# Designing a minibinder against the ParE protein of Duganella

Target, the plasmid stabilization system protein ParE from Duganella sp. CF402: MVPSGNGAPAKLVIHWSPQAKQALSDTLLRIDQQDPRTSRLVLQRLERVLAVLAVRPELGTQVSRTGFRRFFIPKTGHYIDYRILGDEILISKWRRLTRRRKN

Starting binder, 86 residues: GLEELIEIFDEILEKVVDALLNGDIDGAELVKFLRERMKDIIEIIRKNDDDDDDDDDDDDDISYRELLANFKNIKKNIGGDPFDED

Modelled complex:
Amino acid sequence: MVPSGNGAPAKLVIHWSPQAKQALSDTLLRIDQQDPRTSRLVLQRLERVLAVLAVRPELGTQVSRTGFRRFFIPKTGHYIDYRILGDEILISKWRRLTRRRKN
Amino acid sequence: GLEELIEIFDEILEKVVDALLNGDIDGAELVKFLRERMKDIIEIIRKNDDDDDDDDDDDDDISYRELLANFKNIKKNIGGDPFDED
Repeated sequence: MVPSGNGAPAKLVIHWSPQAKQALSDTLLRIDQQDPRTSRLVLQRLERVLAVLAVRPELGTQVSRTGFRRFFIPKTGHYIDYRILGDEILISKWRRLTRRRKN
Repeated sequence: GLEELIEIFDEILEKVVDALLNGDIDGAELVKFLRERMKDIIEIIRKNDDDDDDDDDDDDDISYRELLANFKNIKKNIGGDPFDED
């Protein structure tokens, strides 16, 4: 990545909270032990979503009354929660989709 | 049930993410695509067991409403349709 000289105001900067970074790392390490190709795909899918959100951060659904937004990462079984802070996005959660079922 | 919805949601969301990254897709076409797929999702919800009336105070669960809300929010913000009442 080479910074251009024309100061375009394009993308928000992505930051991860320590908790979200740890959760992502745990997920990737667990998957990598079983299948490194799958771990790489999870990262690729996450990066695609982050590229979208860096330009269009409003696409995530607001969750609760906390000012956080949520976006699902397709085909990974996970979602992220994040906030928009000026020209930055802070990712606060990386979580697995859970299914509630009465059996 | 929810597993079927998640699979359908994943396929649709992947197409939406692709369309947004490419930038070549007409926003109006993407909104139309989302509107039609949301109708499909609503129909699937009605066909599945919806007898569960004592839901959660546990925030680990993903509800059908959250899946639909995600699509509604995307449609709203790419299509420029400021008003959609249902």

The binder lays its first and third helices across a patch formed by the target's F71, F72 and P74, with V52 and L97 to either side and basic residues such as R48, K75 and R99 around the rim. An aspartate-rich loop precedes the binder's third helix. All structures and effects on binding described here are computational predictions rather than measurements.

Each variant is compared with the template, the best design so far, and its mutations are carried forward only if it becomes the new template. Mutated positions always belong to the binder.

## 1. Positions 3 and 13

The first variant changes E to K at position 3, which rests against the target's R99, and L to A at position 13, which packs on F71, F72 and P74. Predicted binding is much weaker, and no reliable pose emerges. Alanine probably leaves the aromatic patch uncovered, while lysine brings positive charge near an arginine, and either could contribute.

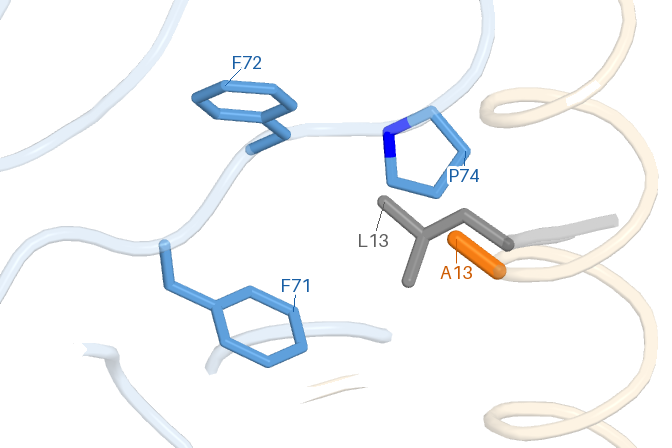
L to A at position 13 beside F71, F72 and P74, with the old side chain in gray, the new one in orange and target residues in blue. Dashes in these pictures mark polar contacts in a single prediction; only those that persist from model to model count as bonds in the text.

## 2. Positions 13 and 21

Here L to S at position 13 comes with L to T at position 21, whose leucine lies against the target's R48, A51 and V52. The pair is predicted to be very damaging, and the binder cannot be placed with confidence. Shrinking both leucines to small polar residues presumably sacrifices too much buried surface.

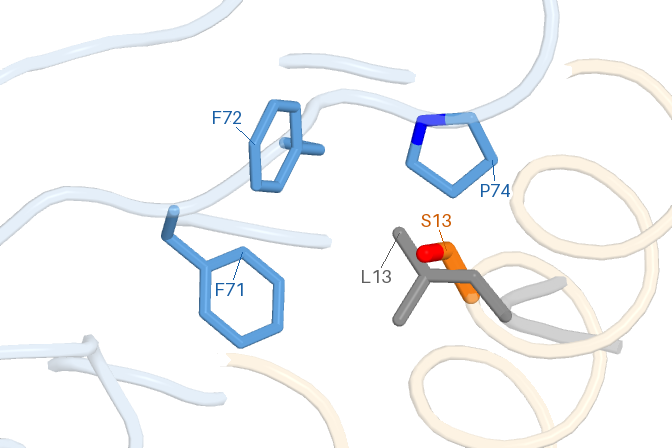
L to S at position 13, with the target's F71, F72 and P74.

## 3. Positions 61 and 62

In the loop, D to N at position 61 alters a residue that grazes the target's T98, and I to L at position 62 alters one packed on F72, Y79 and L97. Predicted binding is essentially unchanged. Neither new residue keeps a steady hold on the target, so this loop contact appears dispensable here.

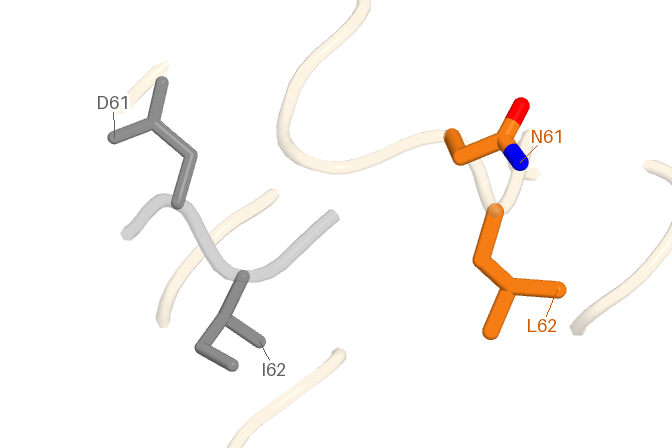
D to N at position 61 and I to L at position 62, with the old binder overlaid on the new pose and no target residue near enough to draw.

## 4. Positions 18 and 73

D to Q at position 18 replaces a salt-bridge partner of the target's R48. N to Q at position 73 lengthens a side chain that hydrogen-bonds to the target backbone at E58, L59 and G60. Both are predicted to be tolerated. Q18 only brushes R48 and Q73 has no lasting contact, suggesting that these polar interactions add little net stability.

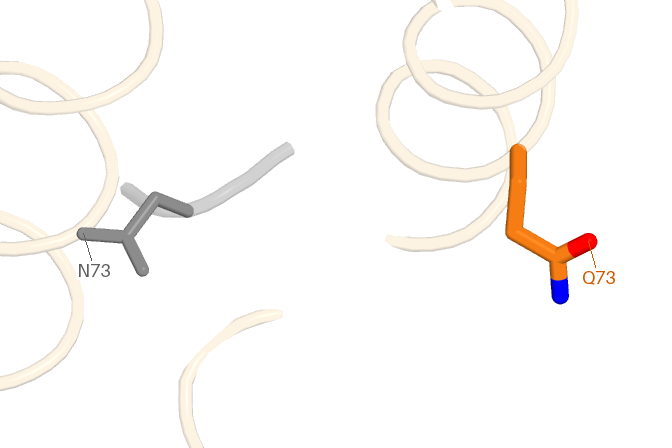
N to Q at position 73, with the old binder overlaid on the new pose and no target residue within drawing range.

## 5. Positions 13 and 69

L to N at position 13, on the aromatic patch, is paired with A to L at position 69, whose backbone hydrogen-bonds to the target's T61. The combination is predicted to be harmless, though the pose shifts. N13 packs on F71 and P74 and hydrogen-bonds to the backbone of F72, while L69 hardly reaches T61. That bond, and a new salt bridge from the binder's D10 to K75, may compensate for the lost leucine.

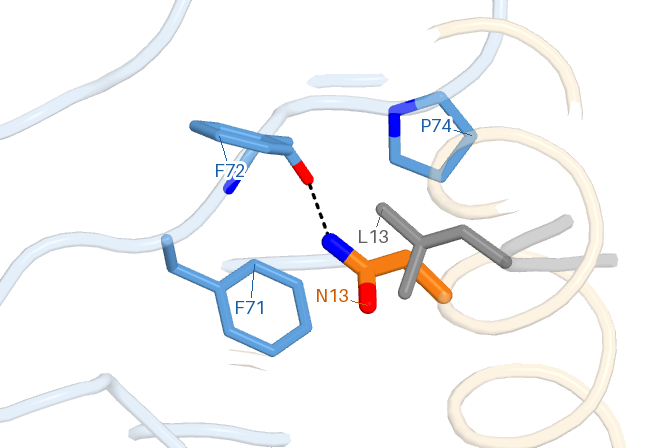
L to N at position 13 against the target's F71, F72 and P74.

## 6. Positions 20 and 74

This variant makes L to V at position 20, which contacts the target's V52 and R56, and I to Y at position 74, which contacts F71. Predicted binding is reduced, with no trustworthy pose. Valine may be too short or tyrosine too bulky, but the two cannot be separated.

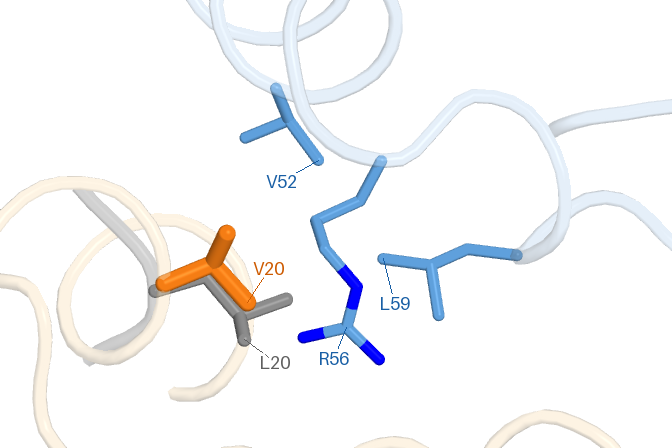
L to V at position 20, near the target's V52, R56 and L59.

## 7. Positions 9 and 13

F to E at position 9 replaces a ring packed on the target's F72, and L to M at position 13 changes its neighbor on the same patch. Together they are predicted to weaken binding severely, leaving no convincing pose. Methionine is the conservative substitution, so I suspect the carboxylate placed against a phenylalanine.

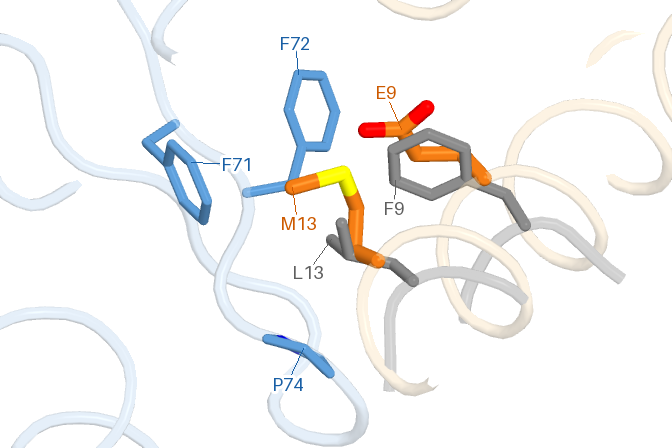
F to E at position 9 and L to M at position 13, with the target's F71, F72 and P74.

## 8. Positions 10 and 17

D to S at position 10 changes a residue that packs on the target's P74 and K75 and hydrogen-bonds to the K75 backbone. V to I at position 17 enlarges one that touches R48 and F71. Predicted binding is improved, and this becomes the template.

S10 preserves the aspartate's contacts, I17 packs on R48 and P74, and the binder's N70 gains a hydrogen bond to the F72 backbone. The extra methyl group plausibly fills the interface better, although serine may share the credit.

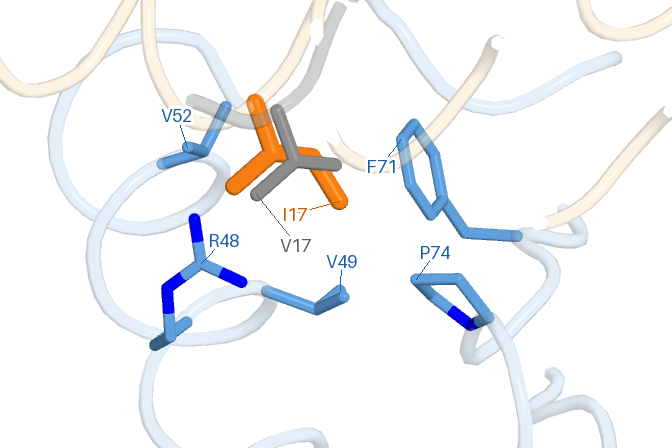
V to I at position 17 among the target's R48, V49, V52, F71 and P74.

## 9. Positions 2 and 70

L to W at position 2 alters a contact with the target's R99. N to S at position 70 shortens a residue that packs on F72 and hydrogen-bonds with both it and T61. The variant is predicted to strengthen binding and takes over as the template.

W2 stays on R99, S70 keeps only the F72 packing, and the binder's I17 now reaches F71. An indole offers arginine a broad surface, and serine may let the helices settle more closely, so either could explain the gain.

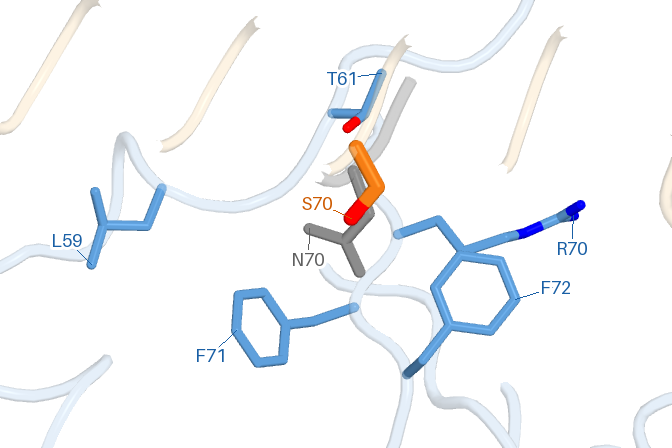
N to S at position 70, with the target's L59, T61, R70, F71 and F72.

## 10. Positions 13 and 62

L to T at position 13 accompanies I to V at position 62, where isoleucine now packs on the target's R70, F72, Y79 and L97. Predicted binding is weaker. T13 loses F72, V62 loses R70, and the salt bridge from the binder's E11 to K75 disappears. Thinner packing around F72 is a likely cause.

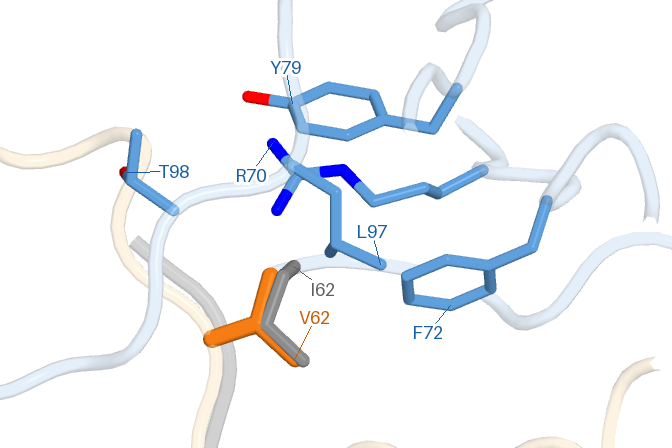
I to V at position 62, with the target's R70, F72, Y79, L97 and T98.

## 11. Positions 10 and 60

S to D at position 10 restores the original residue beside the target's K75. D to G at position 60 removes salt bridges to K93 and R95 from a residue also hydrogen-bonded to Y79. Predicted binding stays about level. The glycine skims T98, R99 and R100, while the binder's I62 gains a backbone hydrogen bond to R100 and W2 reaches L97, perhaps offsetting the losses.

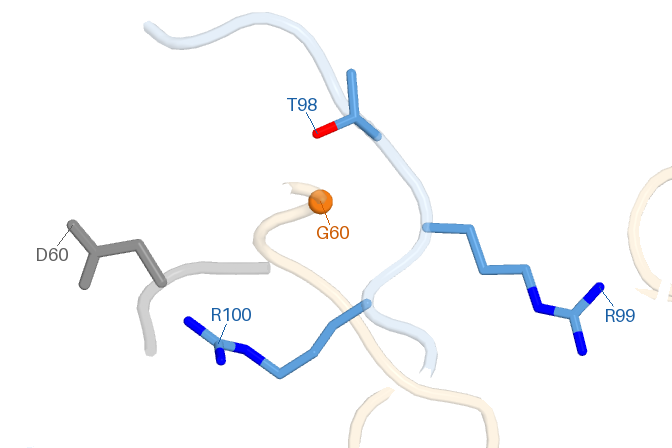
D to G at position 60 near the target's T98, R99 and R100, with the old binder overlaid on the new pose.

## 12. Positions 55 and 57

D to W at position 55 and D to A at position 57 remove two loop charges, the first just within reach of the target's R100 and the second without a regular partner. These are predicted to be tolerated. Both new residues merely graze R100, as might be expected in an exposed, mobile stretch.

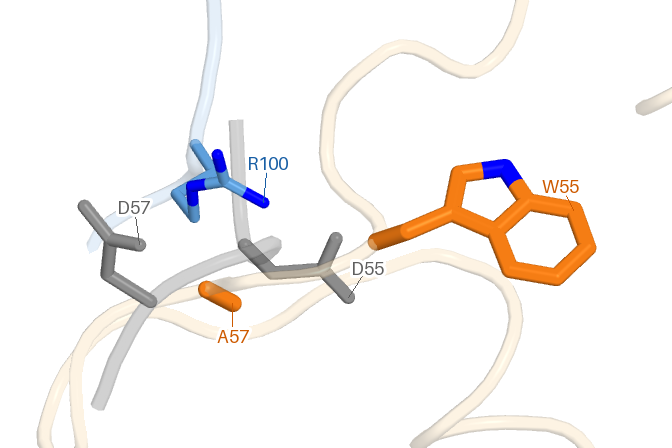
D to W at position 55 and D to A at position 57 near the target's R100, with the old binder overlaid on the new pose.

## 13. Positions 13 and 55

D to W at position 55, at the fringe of R100, now comes with L to Y at position 13 on the aromatic patch. The result is predicted to be harmful. Y13 retains all three target partners, but the binder's I17 loses F71 and E11 loses its salt bridge to K75. W55 makes no steady contact and was tolerated in the preceding variant, which points to crowding by tyrosine.

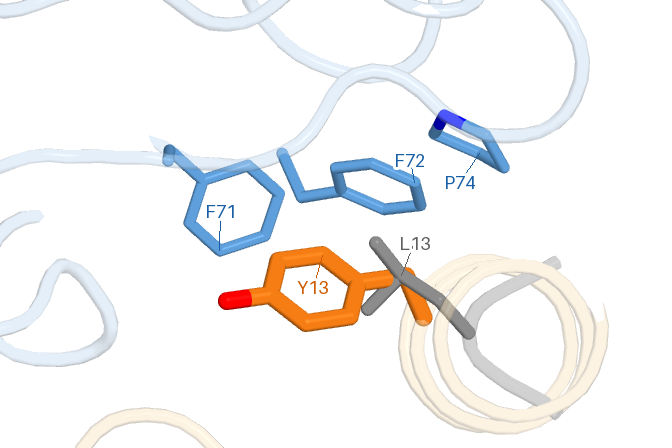
L to Y at position 13 against the target's F71, F72 and P74.

## 14. Positions 53 and 66

D to E at position 53 changes a loop residue with no regular target contact, and E to L at position 66 removes a salt bridge to the target's R70. Predicted binding is reduced. E53 stays free, L66 packs on T61, and the binder's S70 and I17 lose F72 and F71 respectively. Losing an acid beside an arginine seems the likelier cause.

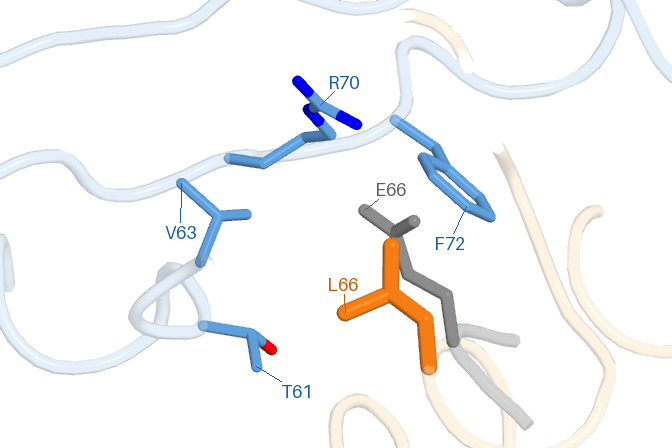
E to L at position 66, with the target's T61, V63, R70 and F72.

## 15. Positions 53 and 60

D to E at position 53, away from the target, is combined with D to G at position 60, the partner of K93 and R95. The pair is predicted to be advantageous and becomes the template.

E53 still has no steady partner, but W2 again reaches the target's L97 and I62 again bonds to the R100 backbone. Glycine may free the loop to lie along this segment. If so, restoring D10 may have masked the benefit in variant 11, though no variant tests glycine alone.

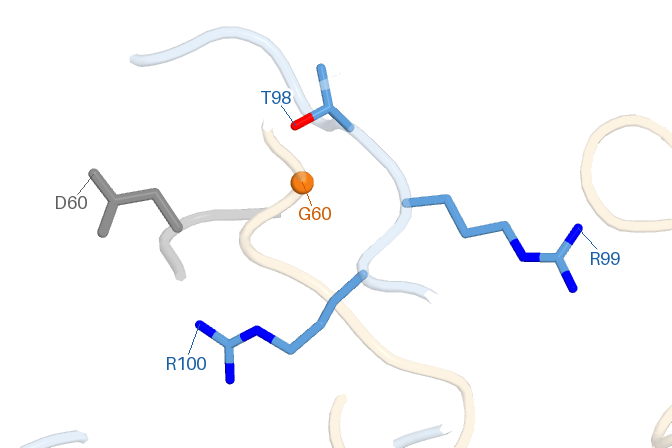
D to G at position 60 beside the target's T98, R99 and R100, with the old binder overlaid on the new pose.

## 16. Positions 13 and 73

L to A at position 13 returns alongside N to V at position 73, where asparagine touches the target's T61 and bonds to its backbone from E58 to G60. Predicted binding is far weaker. A13 retains only P74, and V73 packs on L59 and T61 without hydrogen bonds. Since variant 4 lost those bonds harmlessly, the uncovered phenylalanines are the stronger suspect.

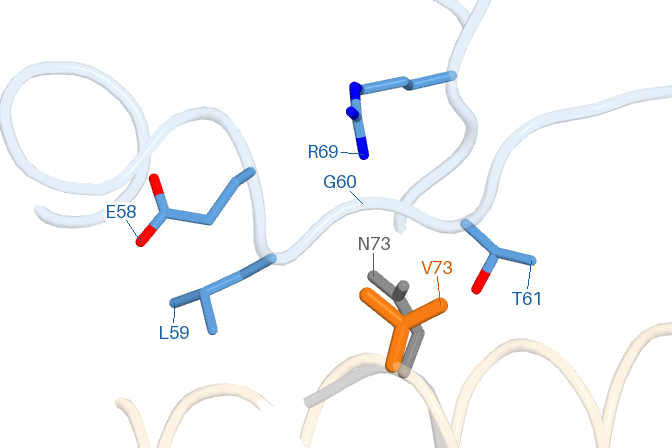
N to V at position 73, with the target's E58, L59, G60, T61 and R69.

## 17. Positions 55 and 70

D to P at position 55 affects a loop residue now lacking steady contact, while S to E at position 70 affects one packed on the target's F72. The variant is predicted to weaken binding sharply. P55 remains unengaged, whereas E70 hydrogen-bonds to T61 and packs on T61, R70 and F72. These added contacts do not explain the loss, though burying a carboxylate or stiffening the loop might.

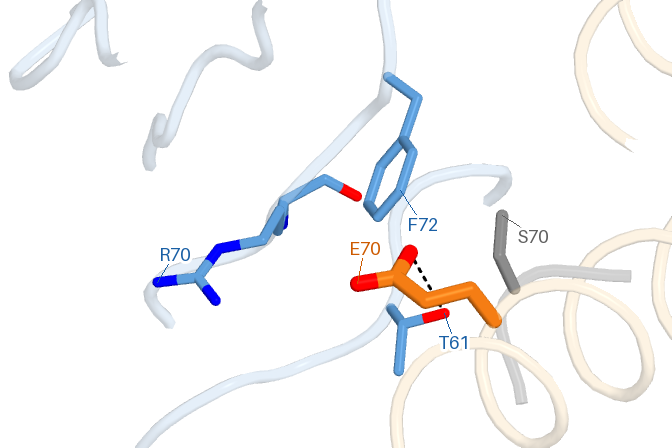
E in place of S at position 70, with the target's T61, R70 and F72.

## 18. Positions 66 and 69

E to D at position 66 and A to D at position 69 change residues that by now only brush the target's R70 and T61, respectively. Predicted binding is stronger, and both mutations are kept. D66 grazes F72 and D69 grazes T61, so direct contacts offer little explanation. Extra negative charge near a basic surface may help.

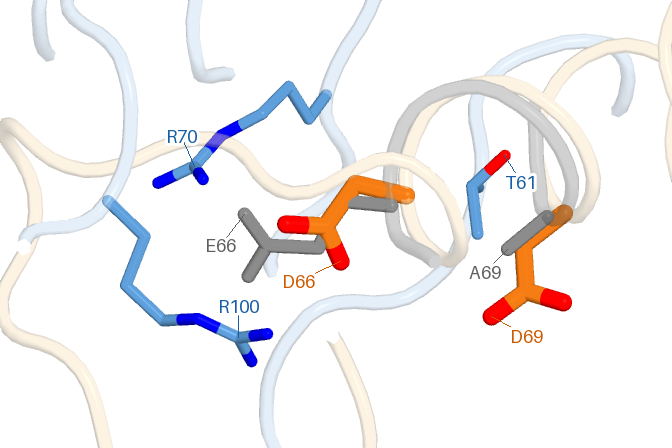
E to D at position 66 and A to D at position 69, with the target's T61, R70 and R100.

## The resulting design

Variant 18 is the best overall, with a confidently modelled interface and much stronger predicted binding than the start. It carries W2, S10, I17, E53, G60, D66, D69 and S70.

Final binder: GWEELIEIFSEILEKVIDALLNGDIDGAELVKFLRERMKDIIEIIRKNDDDDEDDDDDDGDISYRDLLDSFKNIKKNIGGDPFDED

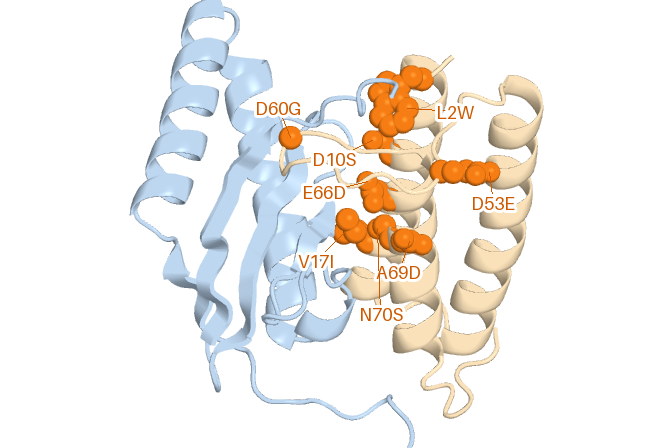
The final complex, with the target in pale blue, the binder in pale orange and side chains that differ from the start as orange spheres.

## What this target wants

The predictions favor a hydrophobic stripe of binder residues F9, L13, I17, L20 and L21, running from the target's F72 to V52, supported by I62, L67 and I74. Leucine looks the safest choice at position 13. Only asparagine, with a backbone hydrogen bond and a shifted pose, appeared there in a variant without a predicted loss.

Around this core they favor tryptophan at position 2 against the target's L97 and R99, serine at positions 10 and 70, and glycine at position 60. Acidic binder residues suit the basic rim, with E11 and E14 pairing with K75 and aspartates at positions 66 and 69. The polar contacts of D18 and N73 appear replaceable.

The models argue against alanine, serine, threonine or tyrosine at position 13, glutamate at positions 9 or 70, and leucine at position 66. Because all mutations were made in pairs, each of these individual preferences remains an inference.